# A nanobody against ribosomal protein uL23

This site on uL23, a large ribosomal subunit protein from Mycoplasmatota, posed a mixed chemical problem. Aliphatic and aromatic side chains on short helices offered hydrophobic surface, while the loops around them presented polar backbone and positive charge. A binder had to cover the first without leaving the rest stranded from water and short of partners.

Target sequence: MAKVVDAKYYDLLRTPIITENSMQLVESANRYTFKVPKTANKVEIKKAVEAVFGVEVIKVNTITVLPKYKKVGKYAGLKPGYKKAIVQLKEGQKIPAFAV

Starting nanobody (VHH), 121 residues: QVQLQESGGGLVQAGGSLRLSCAASRSDIVLIHMNWYRQPPGMQRELVATININDSAEYADSVKGRFTISRDRARNTVYLQMNSLKPEDTGVYYCNAIALDLRRYRLEEYWGQGTQVTVSS

The predicted pose of the binder on its target:
Amino acid sequence: MAKVVDAKYYDLLRTPIITENSMQLVESANRYTFKVPKTANKVEIKKAVEAVFGVEVIKVNTITVLPKYKKVGKYAGLKPGYKKAIVQLKEGQKIPAFAV
Amino acid sequence: QVQLQESGGGLVQAGGSLRLSCAASRSDIVLIHMNWYRQPPGMQRELVATININDSAEYADSVKGRFTISRDRARNTVYLQMNSLKPEDTGVYYCNAIALDLRRYRLEEYWGQGTQVTVSS
């Protein structure tokens, strides 16, 4: 039965992290990295990835990135923190969009 | 700035076939999860079919066995093949996608403008 992907799921996954290190994880360990809200938990992240990409997630790791003070000239501000989610897919499954 | 464009709608007799197309306006947009919705006259919009990045598809019970969703990755286009059409399939068909914008590295939701499908008895 066709199901609507809840908007909260792709809002949660809005910002994939695509760097040399994260792409190495895709190739070596089938692990995909996303910037997610600090309030996101592993269950939500798993559901969101499975719903948006149509894959099976076997593991979710999260890393909390703390806020940092950032000064640009005479102006200072707090760079907000975020959470990294590292999502491992079932063997044989991929998200081809990251290979582009 | 990114737009989805539906095409292939029209008037067809019951039992006939139509093939709808939905194309992204930019080639650097990767379609991740695509949906076809329809809005029958005077009714709420309803989900018809969905296809994910791995080409796994799901269908509403009312169209299962008659409709087929597919995609052409090279043309950045998704299709809906509609066979054995019935008058109750009449409505405006909308393409919807979650896509990765490769310029911004962001997942975004996009909607098309719709294409009319009319199935006469």
């Amino acid at each position: 039965m066709a199901k609507v992907v809840d908007a909260k799921y792709y809002d949660l996954l809005r910002t994939p992290i695509i760097t040399e290190n994260s792409m190495q994880l895709v190739e070596s360990a089938n692990r995909y990295t996303f910037k997610v809200p600090k309030t996101a938990n592993k269950v939500e992240i798993k559901k969101a990835v499975e719903a948006v990409f149509g894959v099976e997630v076997i593991k979710v790791n999260t890393i909390t990135v703390l806020p940092k003070y950032k000064k640009v000239g005479k102006y200072a501000g707090l760079k907000p923190g975020y959470k990294k989610a590292i999502v491992q897919l079932k063997e044989g499954q991929k998200i081809p969009a990251f290979a582009v | 700035q990114v737009q989805l464009q539906e095409s292939g709608g029209g008037l067809v007799q019951a039992g006939g076939s139509l093939r709808l197309s939905c194309a992204a306006s930019r080639s650097d947009i990767v379609l991740i999860h695509m949906n076809w919705y329809r809005q029958p006259p005077g009714m709420q919009r309803e989900l018809v079919a969905t296809i994910n990045i791995n080409d796994s598809a799901e269908y509403a019970d009312s169209v299962k066995g008659r409709f087929t969703i597919s995609r052409d990755r090279a043309r950045n286009t998704v299709y809906l093949q509609m066979n054995s059409l019935k008058p109750e399939d009449t409505g405006v068909y909308y393409c919807n996608a979650i896509a990765l914008d490769l310029r911004r590295y962001r997942l975004e939701e996009y909607w098309g403008q719709g294409t009319q499908v009319t199935v006469s008895s």

Numbering is sequential along each chain, with no antibody scheme applied. All structures and outcomes here came from computation and remain plausible but untested predictions. Each mutant was built on the best design so far, the incumbent, and compared with it. Swaps always refer to the nanobody.

## CDR2 and CDR3 along the target's loops

Against the target, the N52D/L100F mutant was predicted to perform worse than the starting design. In CDR2, N52 had hydrogen-bonded to the backbone of target G54, and in CDR3, L100 had rested on target P16. Aspartate lacks asparagine's side-chain donor and phenylalanine needs more room, but the mutant could not be placed reliably, leaving the cause open.

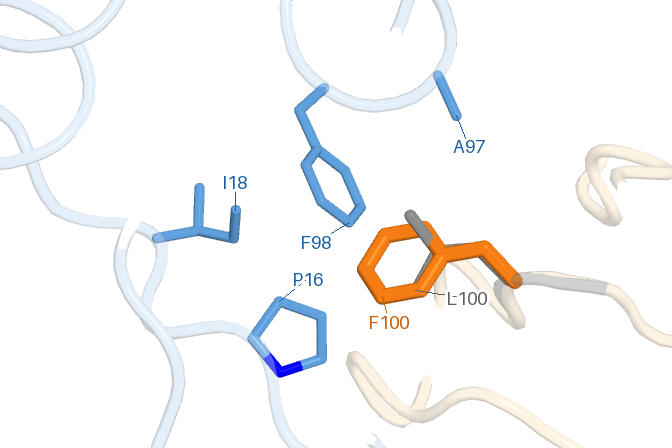
L100F near target P16, I18, A97 and F98, with the old side chain gray, the new one orange and target residues blue. Only one of the repeated predictions is pictured each time, with dashes for its possible hydrogen bonds; some don't hold up in repeat predictions, and the text doesn't count them.

E58D/I98L was a neutral pair of swaps for predicted binding, and was not kept. The shorter acid in CDR2 retained target A2 but lost M1, while L98 in CDR3 met target V5 and Y10 as isoleucine had. Binder L107 gained contact with target Y10 and binder N52 lost its hydrogen bond, so small gains and losses may have cancelled.

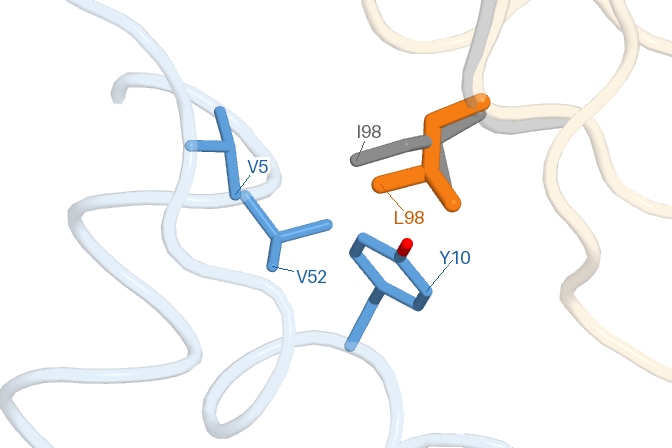
I98L beside target V5, Y10 and V52.

E58D/Y105I/L107M made the nanobody bind better in the model, and it became the incumbent. D58 now hydrogen-bonded to the backbone of target M1. In CDR3, I105 touched target P16 as well as the I18 that tyrosine had covered. M107 kept leucine's contacts with target L13 and R14, including the backbone pairing, and added target F53 and further hydrogen bonding to R14. Binder N52 let go of target G54. Flexible methionine plausibly reached further into the hydrophobic patch, though no swap was isolated.

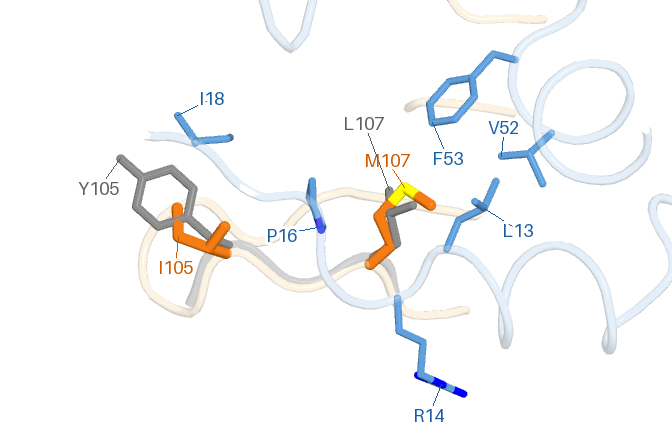
L107M and Y105I among target L13, R14, P16, I18 and F53.

## The target's A51 to G54 turn and its neighbours

In predicted binding, H33R/S56N/I98L was an improvement, and all three swaps were carried forward. H33 in CDR1 had simply leaned on target V5; arginine kept that contact and hydrogen-bonded to the backbone of target A51 and V52. Carbonyls at a helix end suit a long, positive donor, making this an attractive explanation. N56 grazed target G54, where serine had made no lasting contact, and L98 traded target V5 for V52. Binder D61 picked up target M1, while Y37 lost target V4 and E109 its hydrogen bond to target Y10.

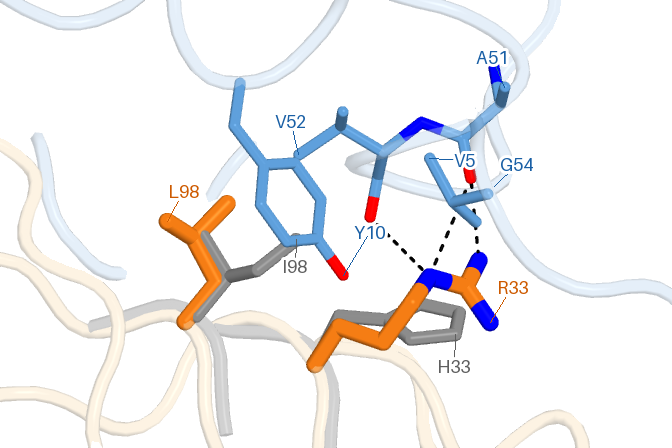
H33R and I98L with target V5, Y10, A51 and V52.

I53Y/D58V/R106Q/M107Q came next, and was computed to be a far looser binder, with no dependable placement. In the incumbent, I53 had nestled against target F53 and P96, D58 had bonded to the target's A2 backbone, and M107 had met target R14, P16 and F53. Adding polar groups at hydrophobic contacts while removing a hydrogen bond probably outweighed any relief from taking R106 away from the like-charged target R14.

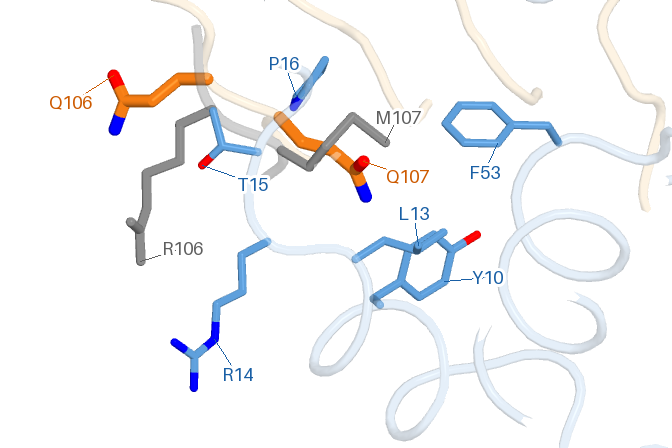
M107Q and R106Q near target L13, R14, P16 and F53.

N52D/L100F, tried again on the current incumbent, boosted predicted affinity and was adopted. F100 kept leucine's contact with target P16 and extended to F98, both good partners for an aromatic ring. D52 lay against target F53 as asparagine had, and binder N54 and N56 gained hydrogen bonds to the backbone of target F53 and G54, respectively. The same pair had hurt the starting design, so context mattered. One possibility is that N52, having already lost its hydrogen bond, was now cheaper to replace.

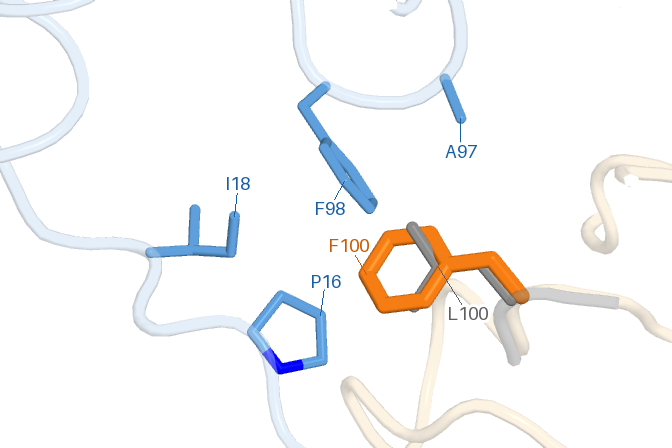
L100F with target P16, I18, A97 and F98.

## The target's amino terminus and the CDR2 edge

The T50S/D58N/L98Q/R106K form performed far worse than the incumbent in the prediction and yielded no trustworthy complex. T50 had only brushed target A2, D58 had sat against M1 and A2, and lysine preserved the charge R106 held near target R14. Putting a polar amide where L98 met target Y10 looked costly, as did neutralising D58, but these effects could not be separated.

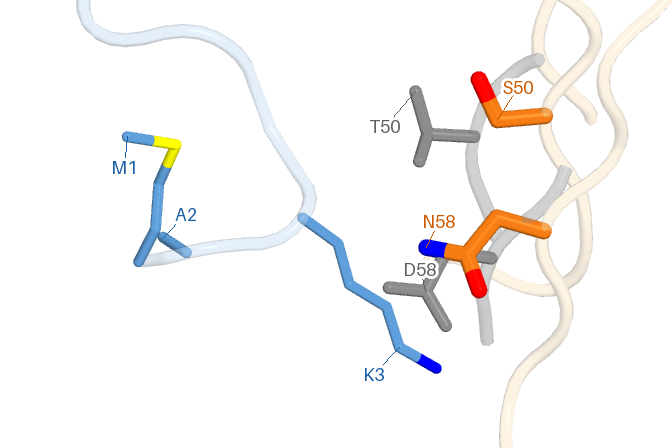
D58N and T50S beside target M1, A2 and K3.

I32F/N56Q/Y59D was a large downgrade to modelled binding, and its position on the target was unresolved. I32 in CDR1 had abutted target F53, where a ring might not fit. N56 had reached the target's G54 backbone, a bond that a longer amide might miss. Y59 had paired with target A2 through its main chain, so any harm from aspartate there was probably indirect.

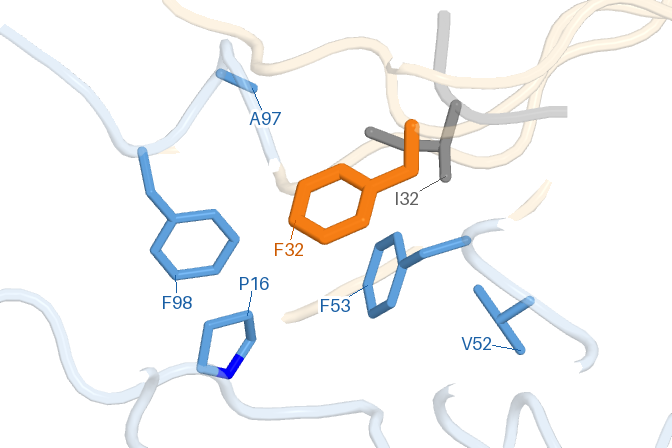
I32F near target P16, V52, F53 and F98.

N54G/D58F/E109M made the nanobody bind far worse by prediction, with no settled arrangement to inspect. Glycine removed the amide of N54, which had bonded to the backbone of target F53 and K94. Phenylalanine replaced a small acid beside target M1 and A2, and methionine altered the CDR3 contact with target Y10. Lost hydrogen bonding was one reasonable suspect.

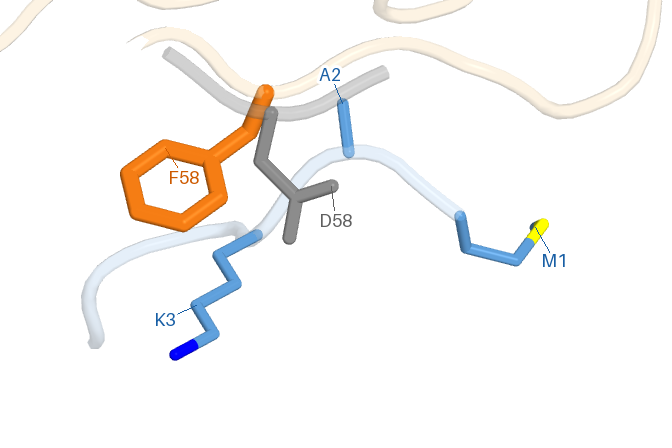
D58F beside target M1, A2 and K3.

N54L/D58N was a long step backward in predicted binding, and again the complex was uncertain. Leucine roughly matches asparagine in size but cannot hydrogen-bond through its side chain to the target's F53 and K94 backbone. N58 kept aspartate's shape beside target M1 and A2 without its charge. With size nearly conserved, the result suggested that polar chemistry mattered at one or both positions.

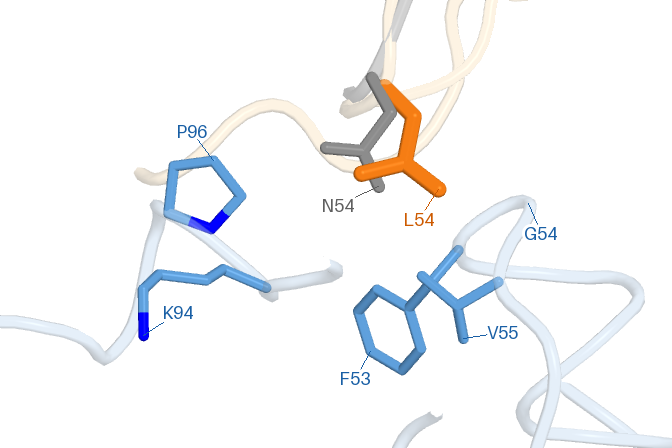
N54L, laid onto the earlier design's pose, with target F53, G54, K94 and P96.

## CDR3 around target R14 and P16

N54I/F100I/R106W/M107L was modelled as a far looser binder and could not be seated convincingly. It gave up the N54 amide again, removed the ring spanning target P16 and F98, put a bulky indole beside target R14 and withdrew methionine from target F53. Leucine had served at 107 in the starting design, so the other swaps seemed likelier causes.

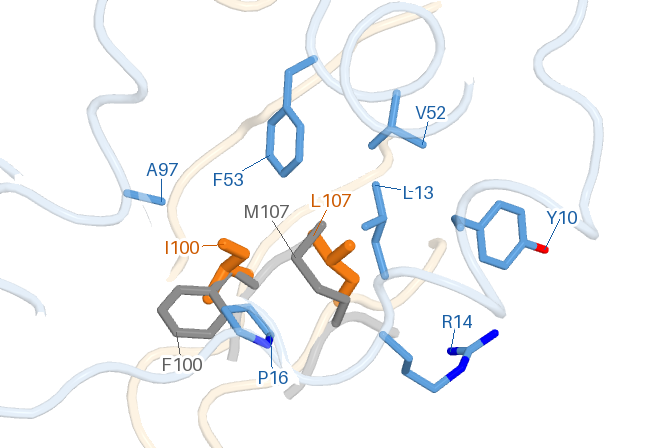
M107L and F100I among target L13, R14, P16 and F53.

I29V/M34V/R106E/E109P raised predicted affinity and became the incumbent. R106 had pressed a positive charge against target R14; glutamate made only glancing contact but ended that repulsion, the most natural reading of the gain. P109 met target Y10 as glutamate had, and binder M107 shifted its packing from target R14 to L13 and P16. Neither CDR1 position, 29 or 34, held the target before or after, so the contacts could not show what those swaps contributed.

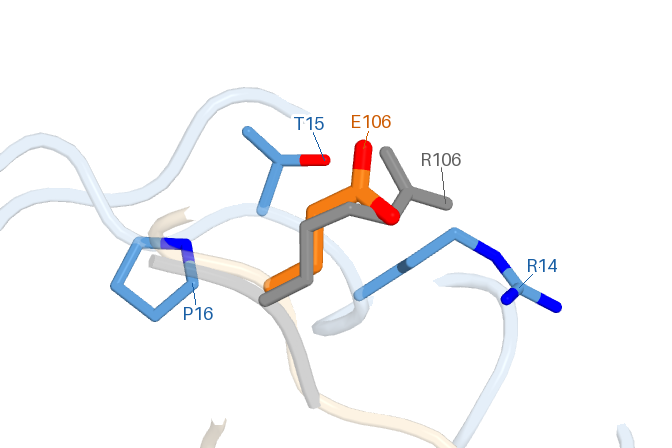
R106E beside target R14, T15 and P16.

Against the target, D52S/L98I/E106V was expected to perform worse than the incumbent. S52 only skimmed target F53 and G54, where aspartate had sat against F53, and binder N54 lost its bond to the F53 backbone, although D58 gained one to target A2. I98 still met target Y10, and V106 stayed at the fringe of target R14 without a complementary charge. A looser CDR2, the missing acid at 106, or both could have accounted for the drop.

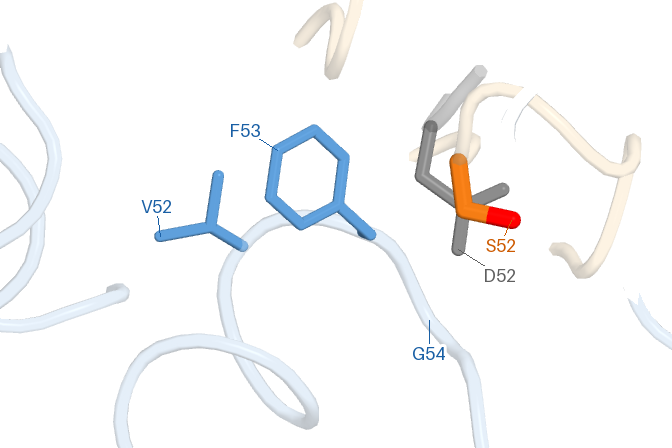
D52S beside target V52, F53 and G54.

F100G/I105V was a severe downgrade to predicted binding and left no credible pose. Glycine stripped away the whole side chain covering target P16 and F98, and valine shortened the one touching target I18. Both reduced hydrophobic cover on the same face, and glycine may also have loosened CDR3.

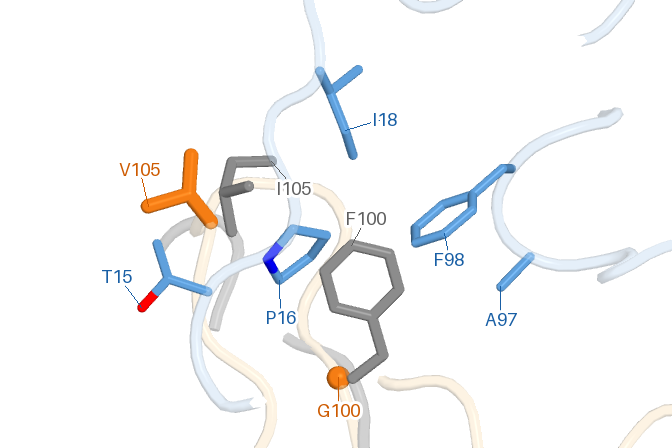
I105V and F100G near target P16, I18, A97 and F98.

N56S/Y59S/F100Y made the nanobody bind far worse in the model, with its placement in doubt. Serine shortened the side chain that had bonded to target G54, and removed the ring from the residue paired with target A2. Tyrosine kept a ring for target P16 and F98 but added a hydroxyl, which might have lacked a partner there. None could be blamed alone.

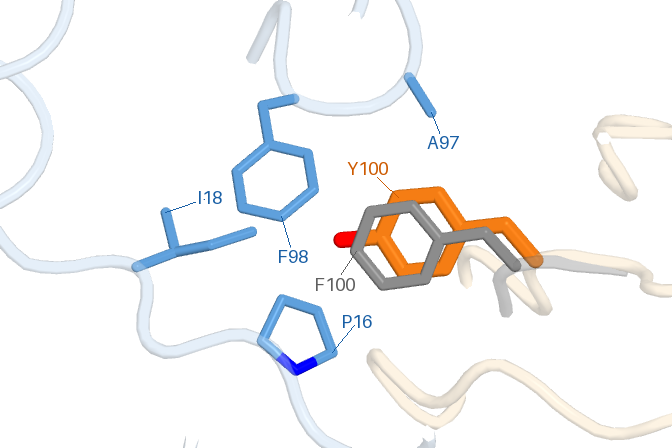
F100Y near target P16, I18, A97 and F98.

## The flanks of target F53

For predicted binding, N54P/Y59F/F100M/I105T was a major setback that gave no reliable complex. Proline removed the donors serving the target's F53 and K94 backbone and constrained CDR2. Methionine replaced the ring at target P16 and F98, and threonine brought a hydroxyl to target I18. Y59F, beside target A2, looked mild, but the other swaps obscured its effect.

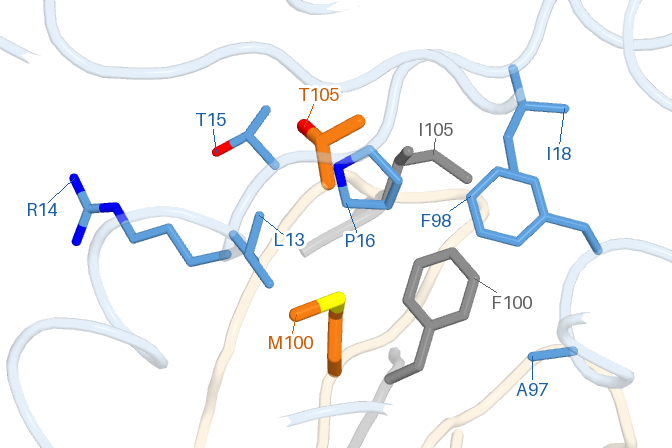
F100M and I105T near target P16, I18 and F98.

R33I/E108P badly compromised predicted affinity, and no firm pose emerged. Isoleucine could in principle still touch target V5, but could not reproduce arginine's hydrogen bond to the target's A51 backbone. Proline removed the salt bridge between E108 in CDR3 and target R14, and might have distorted the backbone pairing of binder M107 next door. Either loss could have been responsible.

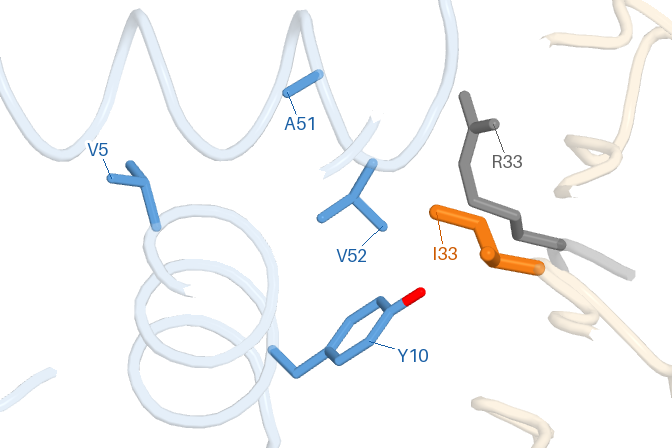
R33I near target V5, Y10, A51 and V52.

## What the target wanted

The best design was the incumbent left by I29V/M34V/R106E/E109P, which also carried H33R, N52D, S56N, E58D, I98L, L100F, Y105I and L107M. It was predicted to bind far better than the start, with a confidently modelled interface.

Final sequence: QVQLQESGGGLVQAGGSLRLSCAASRSDVVLIRVNWYRQPPGMQRELVATIDINDNADYADSVKGRFTISRDRARNTVYLQMNSLKPEDTGVYYCNALAFDLRRIEMEPYWGQGTQVTVSS

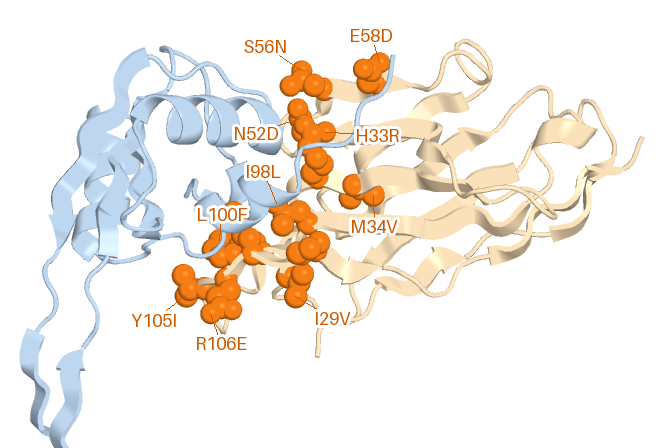
The whole final complex, with the target pale blue, the binder pale orange and side chains that differ from the start as orange spheres.

The predictions favored a hydrophobic centre: binder I32, I53 and M107 around target F53, phenylalanine at 100 across target P16 and F98, and aliphatic side chains at 105 for target I18 and at 98 for target Y10. Binder V30 covered target A97, and framework L47 lay along target A2 to V4.

Around that centre they favored donors for the target's backbone, with R33 reaching A51, N54 reaching F53 and K94, and N56 reaching G54. Binder Y59 and M107 paired main chain to main chain with target A2 and R14. Acids were preferred at 106 and 108 near target R14, and aspartate at 58 and, in the later background, at 52.

The changes to avoid were replacing N54, D58 or F100 in the mature interface, making hydrophobic contacts smaller or more polar, and placing positive charge beside target R14. Because every mutant combined swaps, these preferences were inferences about a set of residues working together.